Interviewer: How does an antibody grip a helical surface rich in hydrocarbon side chains, where shape matters and any buried polar group needs a partner? Our target is a CID domain-containing protein from Mesangiospermae.

Target sequence: MSNEVFDGPALAEKLSKLNNSQQSIESLSRWCISCRKKAKPIVETWDKFFNSSQREQRISFLYLANDILQNSRRKGSEFVNEFWKVLPGALKLVYENGDEHGKKVATRLVGSLLFCQLPSPSSCLYTSD

Starting antibody Fv: VH: QVQLQQSGAELVRPGTSVKISCKASGYNVLFFTFGWVKQRPGHGLEWIGDILALLGKTNYNEKFKGKATLTADTSSSTAYMQLSSLTSEDSAVYFCATKIGNESYWGQGTTLTVSS VL: DIQMTQSSSSFSVSLGDRTTITCKASEDISDELAWFQQKPGNAPRLLISGASRLATGVPSRFSGSGSGKDYTLSITSLQTEDVATYYCQQYFSDLPTFGGGTKLEIK

Designer: Every structure and outcome here is a computed prediction, untested by experiment. HC and LC mark the antibody's heavy and light chains, each numbered sequentially. The template is the best design so far.

Interviewer: The first step is HC Leu30Gly+Phe32Glu. Leu30 rests on target Pro88, and Phe32 on target Leu114. Does this reduce predicted affinity?

Designer: Yes, it seems to fall, and no reliable pose emerges. Losing a side chain and putting charge beside a leucine could both hurt.

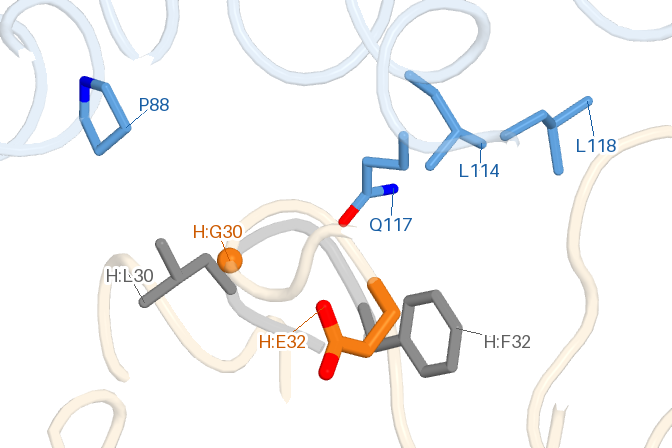
HC Leu30Gly+Phe32Glu near target Pro88 and Leu114, with old side chains gray, new ones orange and target residues blue. Each close-up shows one of several predicted models, with close polar atoms joined by dashes; the description keeps to bonds found in a majority of the models.

Interviewer: HC Asn28Phe replaces a residue that grazes target Gln117. True or false: predicted binding weakens.

Designer: False; it tightens, and this becomes the template. Phe28 lies against target Trp84 and Gln117, probably covering surface that asparagine leaves exposed.

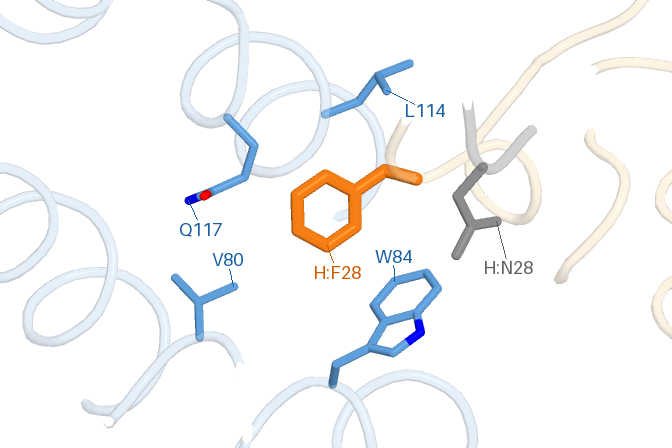
HC Asn28Phe near target Trp84 and Gln117.

Interviewer: HC Asn102 only brushes target Phe115. Would Asn102Pro be expected to bind better or worse?

Designer: About the same, so the template stays. Proline meets target Phe115 and Leu118, but HC Ile100 loses target Leu114 and Leu118. The gain and loss may cancel.

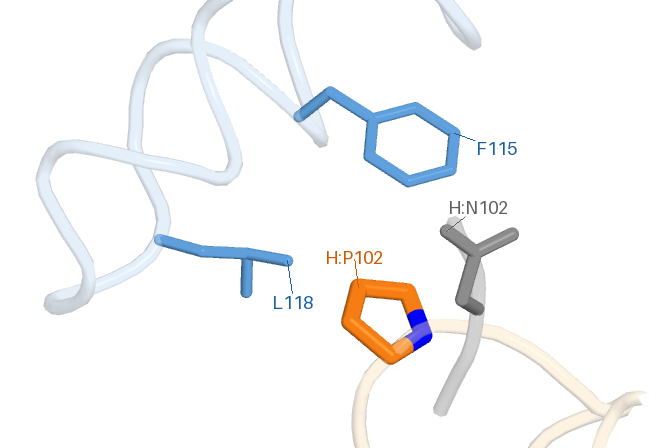
HC Asn102Pro near target Phe115 and Leu118.

Interviewer: Take HC Phe31Leu+Lys57Arg. Phe31 nestles among target Trp84, Pro88, Leu91, Val110, Leu113 and Leu114, while Lys57 skims target Tyr95 and Thr107. Does modelled affinity drop?

Designer: Yes, it appears to. Arg57 sits more firmly against those two partners, but Leu31 misses target Pro88 and Leu91. Leucine may underfill the hollow, though neither mutation is isolated.

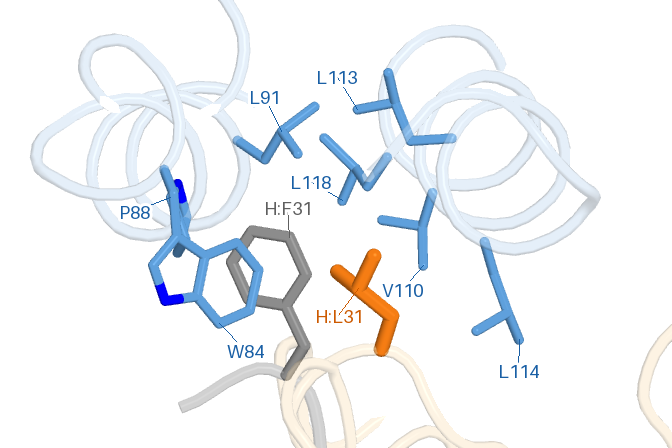
HC Phe31Leu among target Trp84, Pro88, Leu91, Val110, Leu113 and Leu114.

Interviewer: Now HC Leu30Tyr+Phe32Trp+Leu54Phe. In this template Leu30 has no stable contact, Phe32 touches target Leu114, and Leu54 covers target Pro88 and Leu91. True or false: computed binding is weaker.

Designer: True, far weaker, with no trustworthy pose. Three enlarged side chains may crowd the interface.

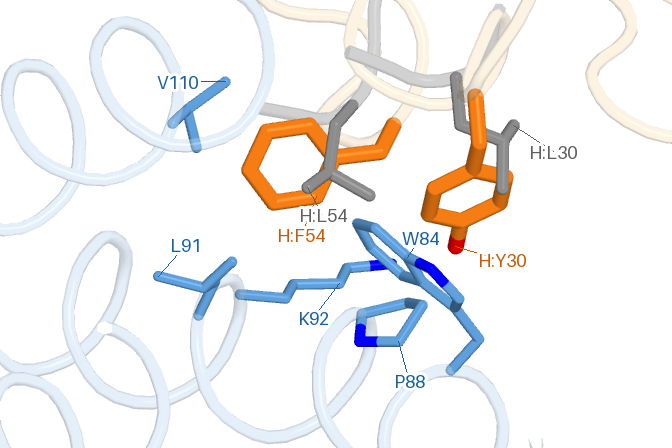
HC Leu30Tyr and Leu54Phe near target Trp84, Pro88 and Leu91.

Interviewer: HC Phe28Trp+Phe31Ile+Phe32Leu changes the rings on target Trp84 and Gln117, in the hollow, and on target Leu114, respectively. Is predicted binding better or worse?

Designer: Much worse, and the pose is uncertain. All three remain hydrophobic, which suggests that shape matters as well as greasiness.

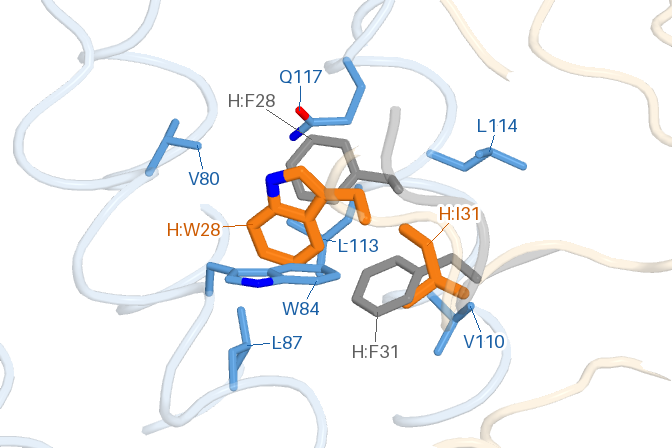
HC Phe28Trp and Phe31Ile near target Trp84, Val110, Leu114 and Gln117.

Interviewer: Consider HC Phe28Leu+Val29Thr with LC Pro96His. Phe28 contacts target Trp84 and Gln117; the others have no lasting target contact. Does predicted affinity decrease?

Designer: No, it seems to rise, and all three enter the template. HC Leu28 keeps both partners and adds target Leu114, while HC Thr29 and LC His96 still make no consistent contact. Leucine may fit better, but indirect effects from the other two are possible.

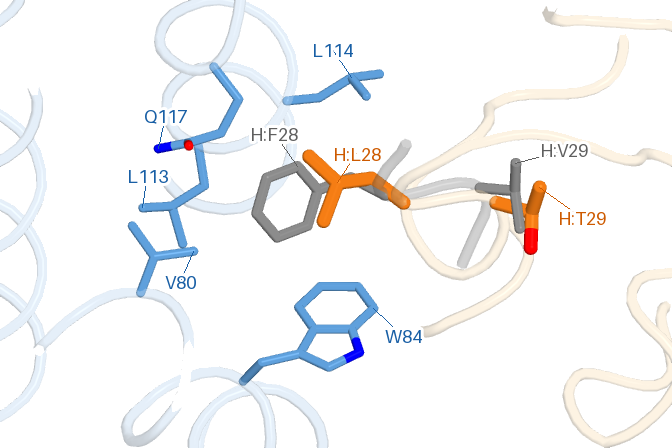
HC Phe28Leu+Val29Thr near target Trp84, Leu114 and Gln117.

Interviewer: Next is HC Leu55Val+Ile100Gln. Leu55 spans target Tyr95, Thr107 and Val110; Ile100 leans on target Leu114 and Leu118. True or false: modelled binding loosens.

Designer: True, greatly, and no dependable pose remains. Valine may fall short of its partners, and glutamine's amide may suit the leucines poorly.

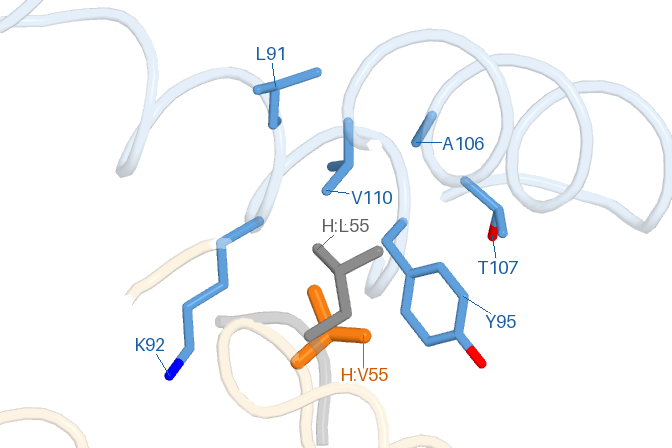
HC Leu55Val near target Tyr95, Thr107 and Val110.

Interviewer: HC Leu52Ile+Ile100Val alters Leu52, which sits on target Val110, and that same isoleucine. Would you expect better or worse binding?

Designer: Neither; it is roughly level, so the template holds. Ile52 only grazes target Thr107 and Val110, while Val100 keeps both target leucines. A smaller hydrocarbon apparently suffices there.

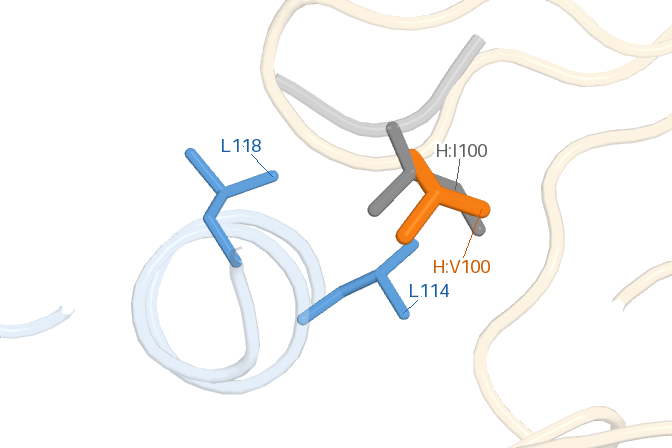
HC Ile100Val beside target Leu114 and Leu118.

Interviewer: What about HC Leu28Glu+Leu52Phe+Leu55Met? Leu28 touches target Trp84, Leu114 and Gln117. Leu52 and Leu55 share target Val110, with Leu55 also reaching Tyr95 and Thr107. Does computed affinity fall?

Designer: Yes, steeply, with no convincing pose. Charge at HC 28 or crowding around target Val110 could be responsible.

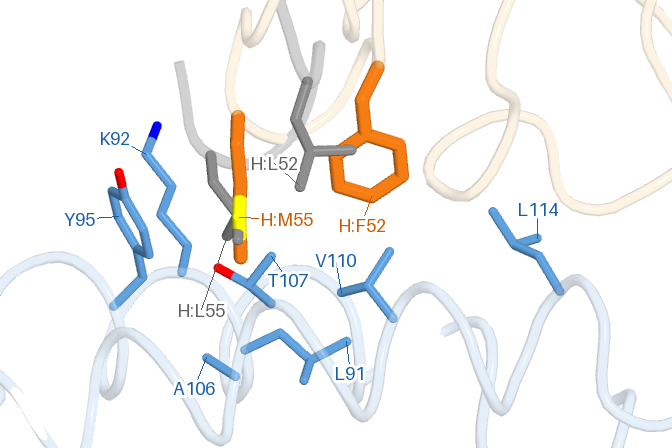
HC Leu52Phe and Leu55Met near target Tyr95, Thr107 and Val110.

Interviewer: HC Leu30Tyr now comes alone, with the template's Leu30 on target Pro88. True or false: predicted binding is less tight.

Designer: True. Tyrosine still touches target Pro88, so the contacts don't explain the decline.

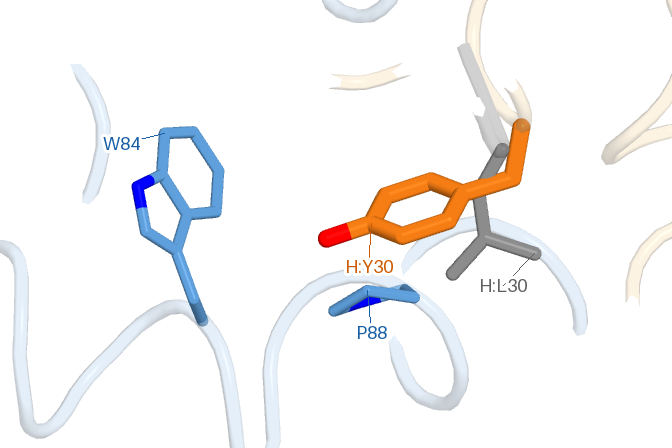
HC Leu30Tyr near target Trp84 and Pro88.

Interviewer: In HC Ile100Gly+Gly101Ser, Ile100 starts on target Leu114 and Leu118, and Gly101 just brushes target Phe115. Is modelled binding better or worse?

Designer: Worse. Ser101 settles against target Phe115 and Leu118, but Gly100 holds no steady contact. Serine probably cannot replace the lost hydrocarbon.

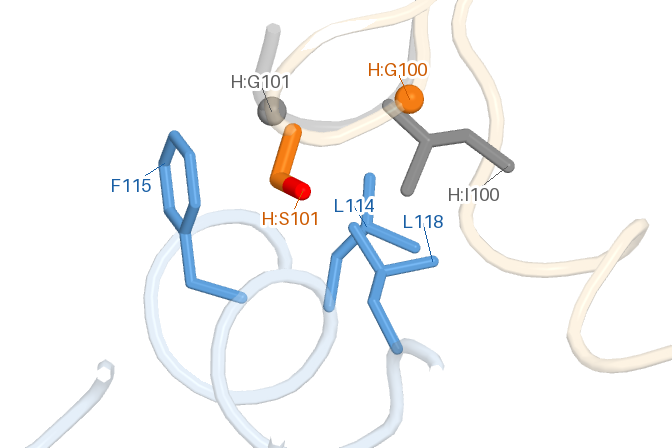
HC Ile100Gly+Gly101Ser near target Leu114, Phe115 and Leu118.

Interviewer: Take HC Leu28Val+Phe31Asp+Phe32Asn. Leu28 contacts target Trp84, Leu114 and Gln117, Phe31 fills the hollow, and Phe32 meets target Leu114. Does predicted affinity suffer?

Designer: Yes, severely, and the pose is unresolved. Burying aspartate among nonpolar residues is probably costly, though the other mutations may contribute.

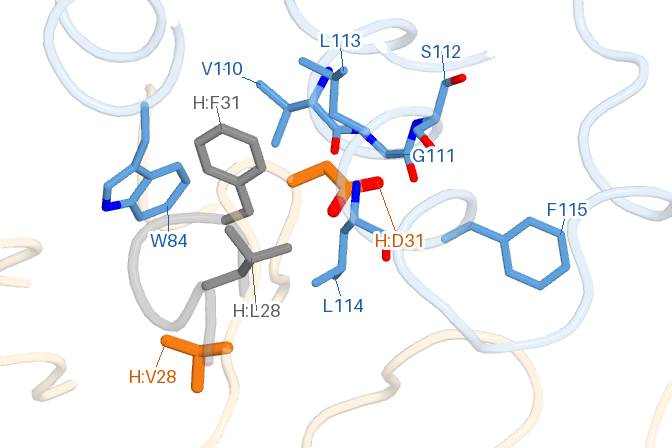
HC Leu28Val and Phe31Asp, laid onto the template's pose, near target Trp84, Val110, Leu113 and Leu114.

Interviewer: HC Leu30Gln+Leu52Ile replaces the leucines on target Pro88 and Val110, respectively. True or false: computed binding weakens.

Designer: False; it strengthens, giving a new template. Gln30 keeps target Pro88, Ile52 lightly touches target Thr107 and Val110, and HC Tyr27 gains a hydrogen bond to target Trp84. That bond may explain the gain, but neither mutation can take sole credit.

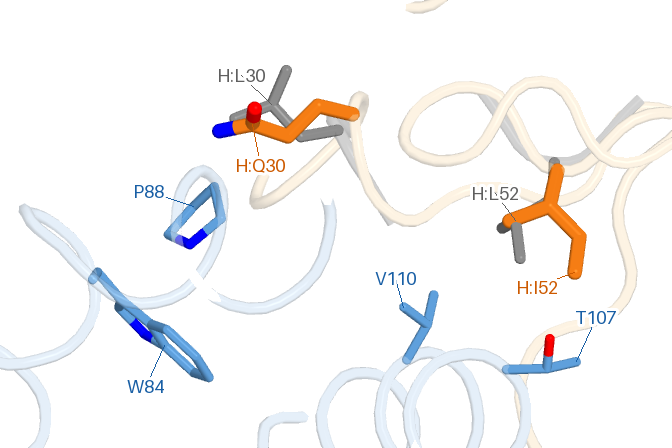
HC Leu30Gln+Leu52Ile near target Trp84, Pro88, Thr107 and Val110.

Interviewer: Which design is best overall?

Designer: That one, carrying HC Asn28Leu+Val29Thr+Leu30Gln+Leu52Ile and LC Pro96His. It is predicted to bind far better than the start, with a confidently modelled interface.

Final sequence: VH: QVQLQQSGAELVRPGTSVKISCKASGYLTQFFTFGWVKQRPGHGLEWIGDIIALLGKTNYNEKFKGKATLTADTSSSTAYMQLSSLTSEDSAVYFCATKIGNESYWGQGTTLTVSS VL: DIQMTQSSSSFSVSLGDRTTITCKASEDISDELAWFQQKPGNAPRLLISGASRLATGVPSRFSGSGSGKDYTLSITSLQTEDVATYYCQQYFSDLHTFGGGTKLEIK

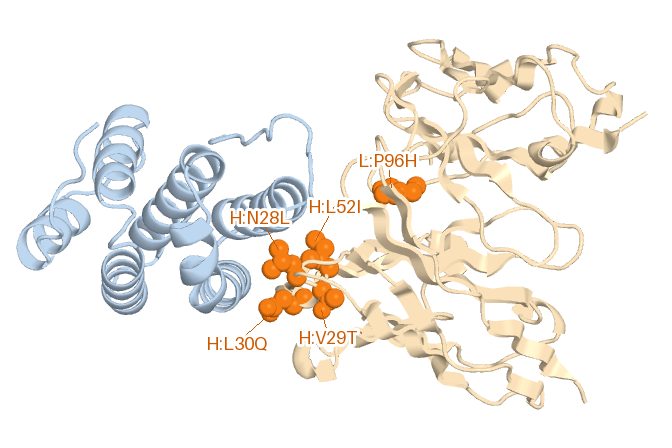
The final complex, with the target pale blue, the antibody pale orange and side chains that differ from the start as orange spheres.

Interviewer: What does this target want from a binder?

Designer: The predictions favor a closely fitted hydrophobic surface, supplied here by the heavy chain. HC Phe31 fills the hollow between target Trp84, Leu91, Val110 and Leu114, flanked by HC Phe32 on target Leu114. HC 28 favors a nonpolar side chain against target Trp84, with leucine in the best design.

HC Leu54 covers target Pro88 and Leu91, while HC Leu55 and Lys57 lie against target Tyr95 and Thr107. HC 100 suits isoleucine or valine against target Leu114 and Leu118. Polar groups find room at HC Gln30 and at HC Tyr27, with its hydrogen bond to target Trp84.

The predictions disfavor tyrosine at HC 30. With less certainty, because the mutations come in groups, they also argue against replacing the HC 31 and 32 rings, putting charge at HC 28, enlarging several contact residues at once, or placing glycine or glutamine at HC 100.